The starting design is an antibody Fv modelled against a MazZ domain-containing dATP/dGTP diphosphohydrolase from Bacteroidota, or possibly one domain of it. Every structure here is computed, and each effect on binding comes from calculation rather than experiment.

Target sequence: MDIIALEKERLEWSLRTFTEATPMGSLQKAKEEIREIEEDITKNIKNPVEYADAIMCIFDVAARMGISAEEVMIAYEEKLTINMKRTWKKNSNNSYSHIKS

Starting design: VH: EVQLQESGPSLVKPSQTLSLTCSVTGDSVTDKSWSWIRKFPGNKLEYMGYILASGRTFYHPSLKSRISITRDTSKNQYYLQLNSVTTEDTATYYCASLRGDVWGAGTTVTVSS VL: DIVLTQSPATLSVTPGDSVSLSCRASQSVGASLHWYQQKSHESPRLLIKYASQSLSGIPSRFSGSGSGTDFTLSINSVETEDFGMYFCQQSYTSPYTFGGGTKLEIK

Here is the predicted structure of the unmutated complex.
Amino acid sequence: MDIIALEKERLEWSLRTFTEATPMGSLQKAKEEIREIEEDITKNIKNPVEYADAIMCIFDVAARMGISAEEVMIAYEEKLTINMKRTWKKNSNNSYSHIKS
Amino acid sequence: EVQLQESGPSLVKPSQTLSLTCSVTGDSVTDKSWSWIRKFPGNKLEYMGYILASGRTFYHPSLKSRISITRDTSKNQYYLQLNSVTTEDTATYYCASLRGDVWGAGTTVTVSS
Amino acid sequence: DIVLTQSPATLSVTPGDSVSLSCRASQSVGASLHWYQQKSHESPRLLIKYASQSLSGIPSRFSGSGSGTDFTLSINSVETEDFGMYFCQQSYTSPYTFGGGTKLEIK
């Protein structure tokens, strides 16, 4: 599965369809999708579509800021490598933050 | 601060392998992504390829049969190998960070018999 | 490959002039277009990233604009130290490519 190719297709369609969309507008949609994921977690509902919706919104924000999906995925790979080398501590909300060196 | 320095031969004979080293200081070679870029006589720049922090590489399609980019964590270096060189490979070779914020000084390589 | 066409090939100016250098892409590169300066016997230096983002340590007389296929580097009041080559480079898609360059020289 080629996420970069899928994103090129999605962006072409999105630009034709939503001619007045803005990066900030897409970000607000992303926030809505995250709230829907929160609701699913609370109800213990397993629905991959909500996660796909959130991912597409985030890519759309980047694309409308002029950052390609390829650039995002290169940065994702770099950040993953770095994060795997860091030391982490648990926060009170059961998330983790890295310990600055 | 991150610093990059190329080293290697200045003269290579046709059909041989060009091997260059980039020494990285101020950062770990595995914490960032690094490029090889060359400038031909006549001021044409070519982005030859890069190695990501993950170790995955990307090569310009015109070079992919001849090029290899590798790294050595213990020496904090990354490398360019270009096989089967011709006079058309005569250029100044630069190592650089992937996004171009840091460059080495460059090393001129002449391919000549 | 995305071809970046820079114009003019050579630009002759007097210090104090303001100039614009053009970079045109064969297909959209979004905002993923970066500008480099290369003076004689030096390595390239990143001037502007993502079409218009300024960088620490780069004089404010350098600015960039554009998106998609048409991009401009502007130098307000050229100084003697600005003479040299200017290249655009796209990072929108692999393989990354450079423009052919514009030579800025003293008139």

Binder residues are marked HC (heavy chain) or LC (light chain) and numbered sequentially along each chain; unmarked residues are the target's. The LC meets a loop at Gly66 and Ser68, then Glu70 and Glu71 on the following helix. The HC lies farther along, over Glu77, Glu78, Thr81 and Lys85.

## Trial 1

Problem: LC Tyr50, in CDR-L2, lies against Glu71 and hydrogen-bonds to it. Explain briefly how LC Tyr50→Arg changes predicted binding.

Solution: It boosts predicted binding, and this becomes the working design. Arginine forms a salt bridge with Glu71 and a hydrogen bond to the Gly66 backbone. Its long, positive side chain probably suits this pairing of an acid and a backbone carbonyl.

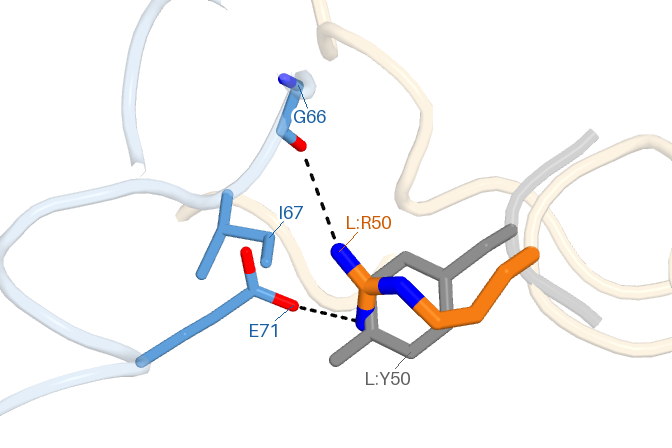
LC Tyr50→Arg beside Gly66, Ile67 and Glu71, with the old side chain gray, the new one orange and target residues blue. These views use one predicted model apiece and draw its polar contacts as dashes; a bond that most other predictions lack is treated as absent in the text.

## Trial 2

Problem: LC Ser32, in CDR-L1, hydrogen-bonds to Glu71 and the Gly66 backbone. Describe the predicted consequence of LC Ser32→Arg.

Solution: Decline. The drop is large, and the replacement is discarded. The complex cannot be modelled reliably, so new contacts are unknown; arginine may be too bulky here.

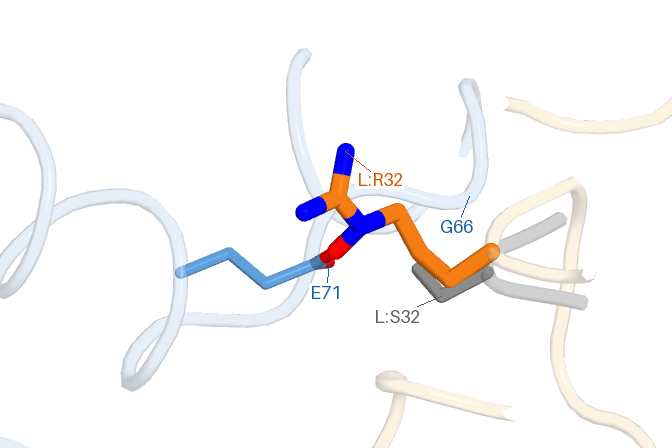
LC Ser32→Arg near Gly66 and Glu71.

## Trial 3

Problem: LC Ala31 rests on Gly66, their backbones hydrogen-bonded, while LC Arg50 bonds to Gly66 and Glu71. With LC Ala31→Arg and LC Arg50→Tyr, is the binder predicted to hold on as well?

Solution: No, it is expected to hold less well, and both are dropped. LC Arg31 touches Gly66 without the backbone bond, tyrosine resumes its old contacts, and LC Thr93 gains a hydrogen bond to Lys8. Given trial 1, losing the Glu71 salt bridge probably contributes.

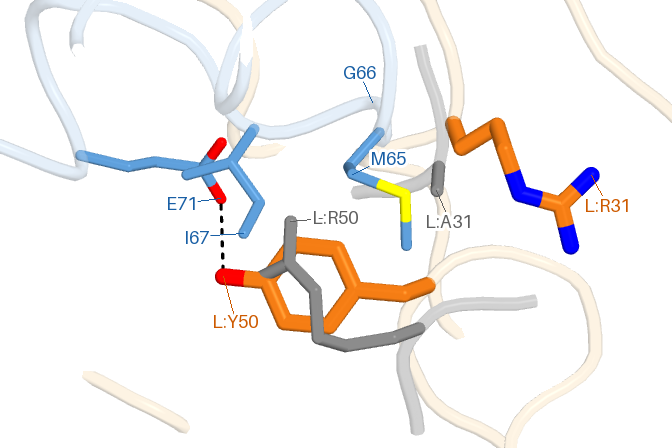
LC Ala31→Arg and LC Arg50→Tyr with Met65, Gly66, Ile67 and Glu71.

## Trial 4

Problem: LC Ser94, in CDR-L3, hydrogen-bonds to Glu70 through both backbone and side chain. How does LC Ser94→His change predicted binding?

Solution: It leaves predicted binding about as is, so serine stays. Histidine keeps only the backbone bond, suggesting that the hydroxyl adds little.

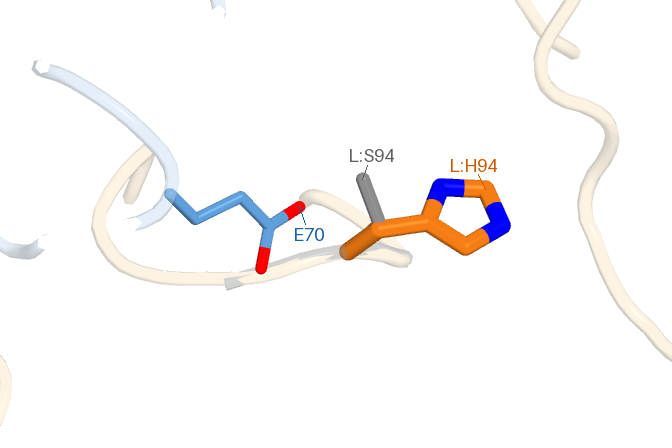
LC Ser94→His beside Glu70.

## Trial 5

Problem: HC Asp31, in CDR-H1, forms a salt bridge with Lys85. LC Tyr92, in CDR-L3, lies against Ser68 and bonds to it through its backbone. What verdict describes the predicted effect of HC Asp31→Ser with LC Tyr92→Gln?

Solution: Decline. Neither is kept. Serine only grazes Ile82 and Lys85, while glutamine preserves both Ser68 contacts. The lost charge pair or the lost aromatic ring could be responsible.

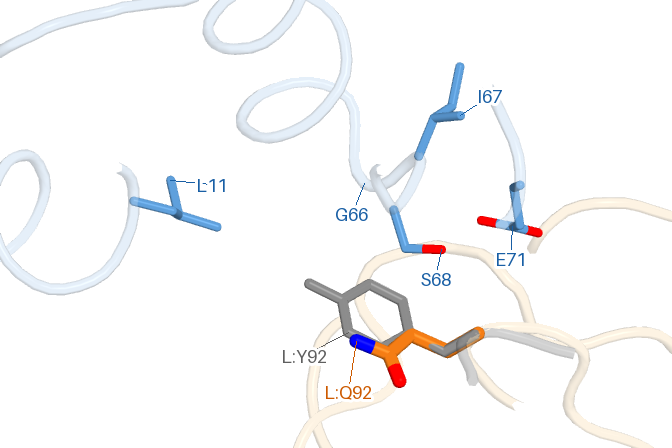
LC Tyr92→Gln among Leu11, Gly66, Ile67, Ser68 and Glu71.

## Trial 6

Problem: LC Tyr92 meets Ser68 with both ring and backbone. Does the LC Tyr92→Gly variant grip as well in the model?

Solution: No, its predicted grip is weaker, and tyrosine stays. The backbone bond survives, but the packing disappears, as does the hydrogen bond from LC Thr93 to Glu70. The ring likely both covers the target and steadies CDR-L3.

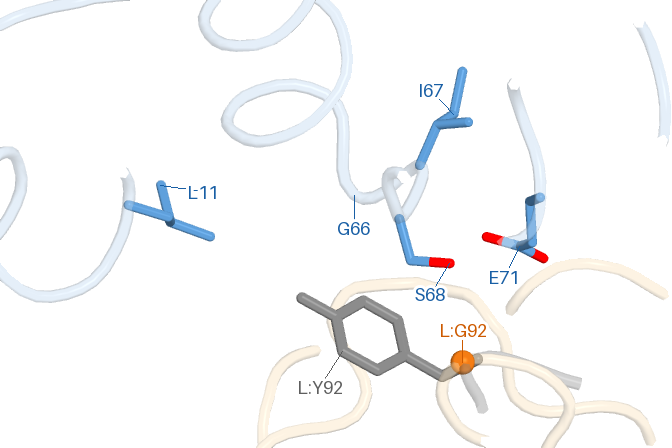
LC Tyr92→Gly among Leu11, Gly66, Ile67, Ser68 and Glu71.

## Trial 7

Problem: LC Gly30, in CDR-L1, just brushes Gly66. Explain what LC Gly30→Arg does to predicted binding.

Solution: It sharply erodes predicted binding and is discarded. Arginine bonds to the Ala63 backbone, and new packing appears on Ile67 and Ile74. However, LC Ala31 and LC Ser32 lose their bonds to Gly66, and HC Thr30 its backbone bond to Lys85. The added bulk seems to shift the whole binder.

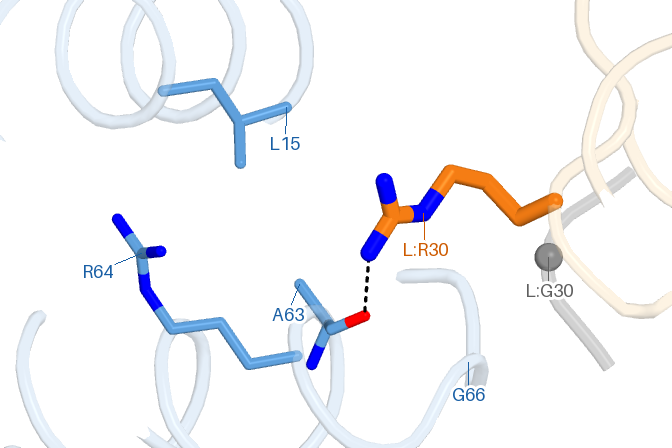
LC Gly30→Arg near Leu15, Ala63, Arg64 and Gly66.

## Trial 8

Problem: HC Asp31 forms a salt bridge with Lys85, and HC Arg56, in CDR-H2, another with Glu77. What effect is predicted for HC Asp31→Arg with HC Arg56→Ser?

Solution: None. The working design stands. HC Arg31 hardly reaches Ile82 and Lys85, while HC Ser56 hydrogen-bonds to Glu77. Neither salt bridge seems essential, although the replacements could offset each other.

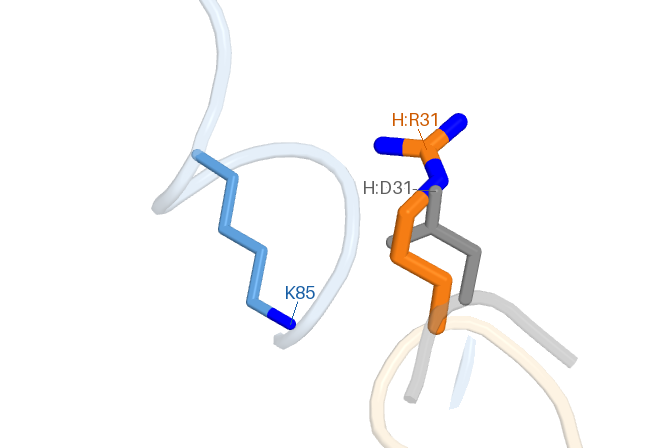
HC Asp31→Arg beside Lys85.

## Trial 9

Problem: In CDR-L3, LC Ser91 hydrogen-bonds to Glu71, and LC Ser94 twice to Glu70. Is the variant with LC Ser91→Arg and LC Ser94→Gln expected to hold on as well?

Solution: Yes, and even better in the model; both enter the working design. Arginine only skims Glu71, glutamine keeps just the backbone bond, and LC Ser32 loses its bond to Gly66. Meanwhile, HC Leu52 and HC Arg56 settle against Glu77. The local contacts do not explain the gain, which may reflect better seating or added positive charge near the acidic helix.

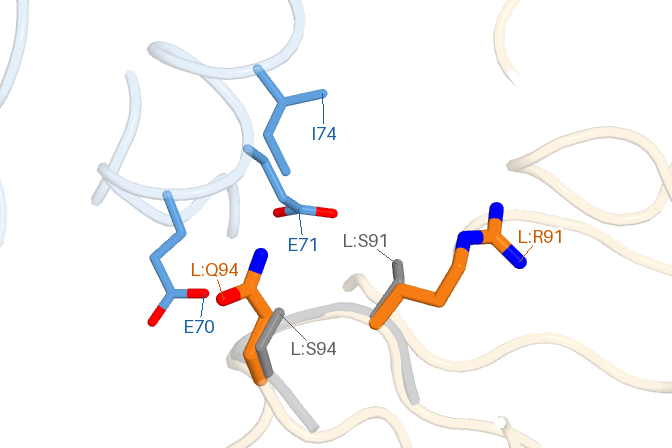
LC Ser91→Arg and LC Ser94→Gln with Glu70, Glu71 and Ile74.

## Trial 10

Problem: LC Gly30 lightly touches Gly66, and LC Tyr92 lies on Ser68. How do LC Gly30→Gln and LC Tyr92→Trp together alter predicted binding?

Solution: They greatly weaken predicted binding, and both are dropped. Tryptophan covers Leu11, Ala63, Gly66 and Ser68 but loses the backbone bond, while glutamine makes only glancing contacts. The HC gains contacts with Glu70, Ile74 and Glu78 and loses some with Glu77, Thr81 and Lys85. Two larger residues may force a poorer fit.

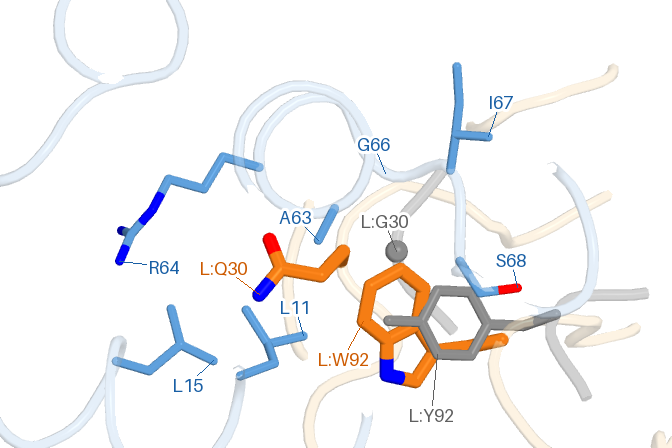
LC Gly30→Gln and LC Tyr92→Trp with Leu11, Leu15, Ala63, Arg64, Gly66, Ile67 and Ser68.

## Trial 11

Problem: HC Leu52, in CDR-H2, rests against Glu77, and LC Tyr92 against Ser68. Give a verdict on the predicted effect of HC Leu52→Val with LC Tyr92→His.

Solution: Decline. It is steep, and neither is kept. The shorter valine scarcely reaches Glu77 and Glu78, and histidine touches Ser68 without the backbone bond. HC Ser54 loses its packing on Glu77, and LC Thr93 and LC Gln94 their bonds to Glu70. Both chains appear to loosen, though the replacements' shares are unknown.

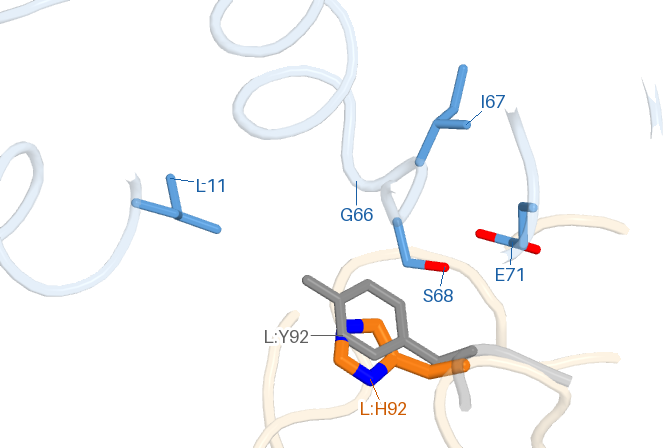
LC Tyr92→His among Leu11, Gly66, Ile67, Ser68 and Glu71.

## Trial 12

Problem: HC Arg99, in CDR-H3, forms a salt bridge with Glu78, and LC Thr93 hydrogen-bonds to Glu70. With HC Arg99→Ser and LC Thr93→Pro, does the modelled binder hold as well?

Solution: No, its predicted hold is far weaker, and both are discarded. No dependable complex emerges. Serine removes a charge partner, while proline removes a hydroxyl and constrains the backbone; either could be the cause.

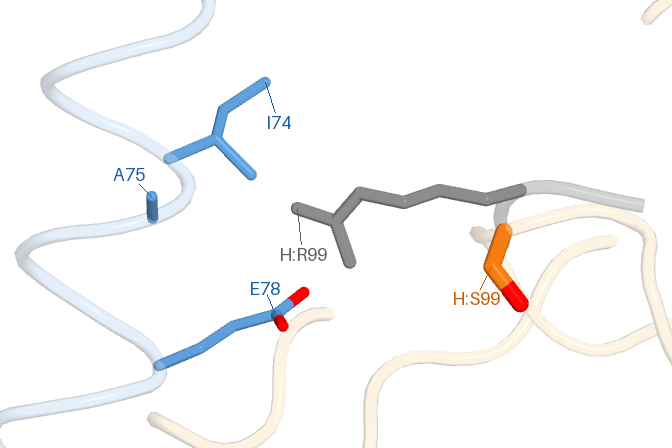
HC Arg99→Ser near Ile74, Ala75 and Glu78.

## Trial 13

Problem: HC Ala53, in CDR-H2, touches Thr81, and LC Ala31 sits backbone to backbone with Gly66. Explain how HC Ala53→Asn with LC Ala31→Lys affects predicted binding.

Solution: The pair strengthens predicted binding and joins the working design. Asparagine fits against Glu78 and Thr81 and hydrogen-bonds to the Glu78 backbone, while lysine preserves both Gly66 contacts. The amide's added reach is a plausible reason, but neither replacement is tried alone.

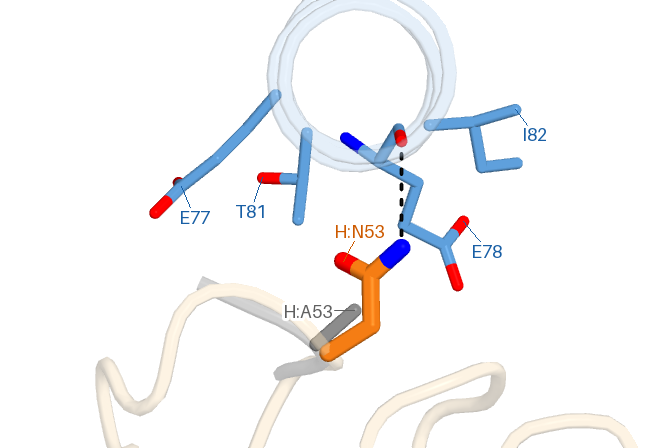
HC Ala53→Asn with Glu77, Glu78, Thr81 and Ile82.

## Trial 14

Problem: HC Arg56 lies along Glu77 in a salt bridge, and LC Tyr92 contacts Ser68. Sum up the predicted effect of HC Arg56→Lys with LC Tyr92→Lys.

Solution: Decline. The loss is large, and neither is kept. HC Lys56 retains both Glu77 contacts, whereas LC Lys92 keeps only the backbone bond. Trial 6 makes the missing ring the likelier cause, without settling it.

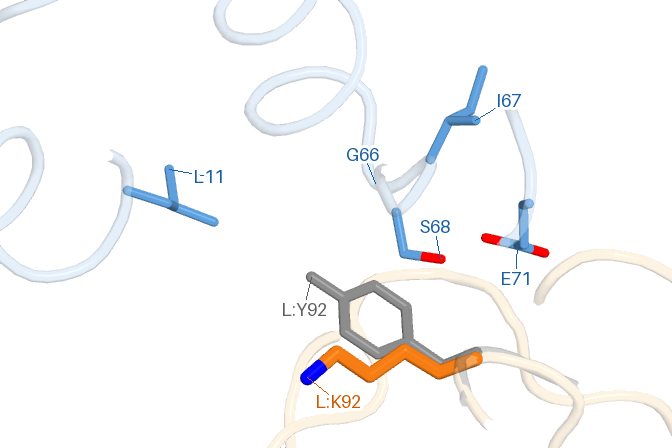
LC Tyr92→Lys among Leu11, Gly66, Ile67, Ser68 and Glu71.

## Trial 15

Problem: HC Asp31 pairs with Lys85. Is the HC Asp31→Glu variant predicted to hold on as well?

Solution: Yes, about as well in the model, so aspartate stays. Glutamate makes the same salt bridge, and its extra length apparently adds nothing.

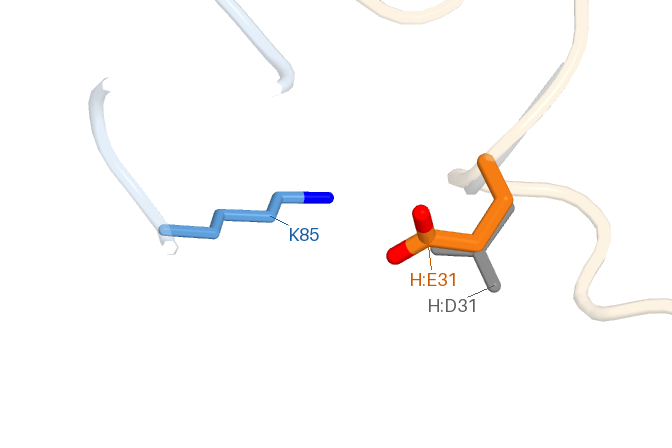
HC Asp31→Glu beside Lys85.

## Trial 16

Problem: LC Gln94 bonds to Glu70 through its backbone. How does LC Gln94→Ile change predicted binding?

Solution: Predicted binding is essentially unchanged, and glutamine stays. Isoleucine keeps the bond and leans on Glu70, while HC Tyr50 and HC Leu52 gain packing on Ile74. These additions bring no evident benefit; the backbone bond, shared by every residue tried here, probably matters more.

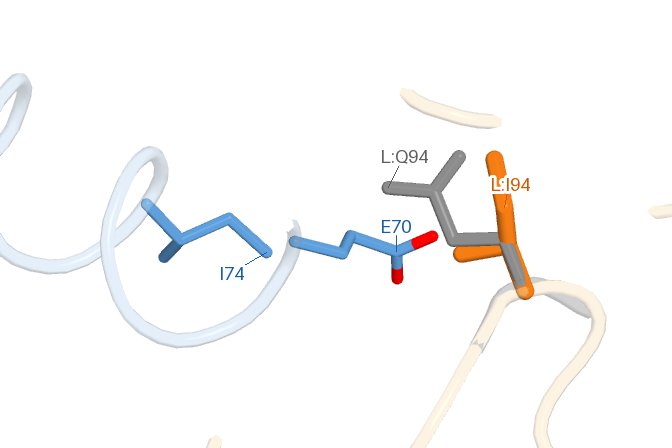
LC Gln94→Ile with Glu70 and Ile74.

## Trial 17

Problem: LC Gly30 makes faint contact with Gly66. Describe the predicted consequence of LC Gly30→Pro.

Solution: Decline. Glycine stays. Proline presses against Gly66, but LC Lys31 loses its backbone bond there. As with arginine and possibly glutamine, a side chain here seems to disturb the close fit that glycine allows.

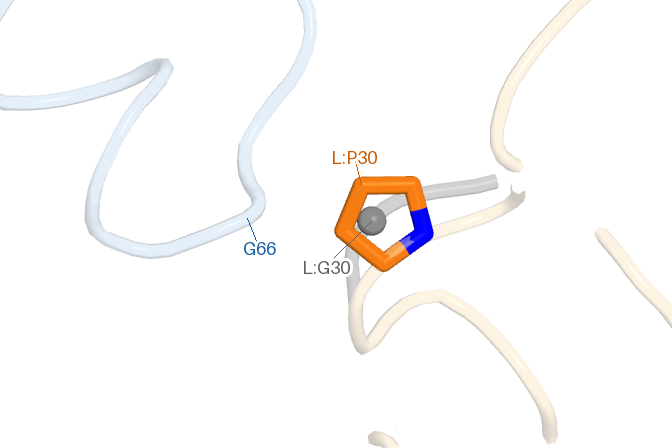
LC Gly30→Pro beside Gly66.

## The resulting design

The best design is that of trial 13, carrying HC Ala53→Asn, LC Ala31→Lys, LC Tyr50→Arg, LC Ser91→Arg and LC Ser94→Gln. It is predicted to bind far better than the start, through a confidently modelled interface.

Final design: VH: EVQLQESGPSLVKPSQTLSLTCSVTGDSVTDKSWSWIRKFPGNKLEYMGYILNSGRTFYHPSLKSRISITRDTSKNQYYLQLNSVTTEDTATYYCASLRGDVWGAGTTVTVSS VL: DIVLTQSPATLSVTPGDSVSLSCRASQSVGKSLHWYQQKSHESPRLLIKRASQSLSGIPSRFSGSGSGTDFTLSINSVETEDFGMYFCQQRYTQPYTFGGGTKLEIK

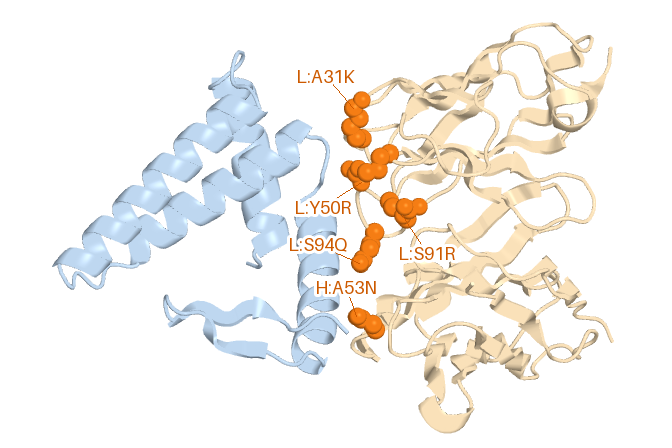
The whole final complex, with the target pale blue, the binder pale orange and side chains that differ from the start as orange spheres.

## What this target wants

Around Gly66, Ser68 and Glu71, the predictions favor arginine at LC 50, glycine at LC 30, a small polar serine at LC 32 and tyrosine at LC 92. Every variant lacking that tyrosine fares worse, although only the glycine replacement isolates it. Backbone bonds from LC 31 to Gly66 and LC 94 to Glu70 appear worth preserving, with the side chain at LC 94 fairly free to vary.

Along Glu77, Glu78 and Thr81, the favored design places HC Leu52, HC Asn53 and HC Arg99, with HC Ser33 and HC Ser54 supplying hydrogen bonds. The evidence for the first three, as for LC Lys31 and LC Arg91, comes only from paired replacements. The salt bridges from HC 31 to Lys85 and HC 56 to Glu77 seem more negotiable.

The predictions favor positive charge where it fits beside the target's glutamates, and disfavor bulk at LC 30 or LC 32 and new contacts gained at the cost of backbone bonds to the target's loop.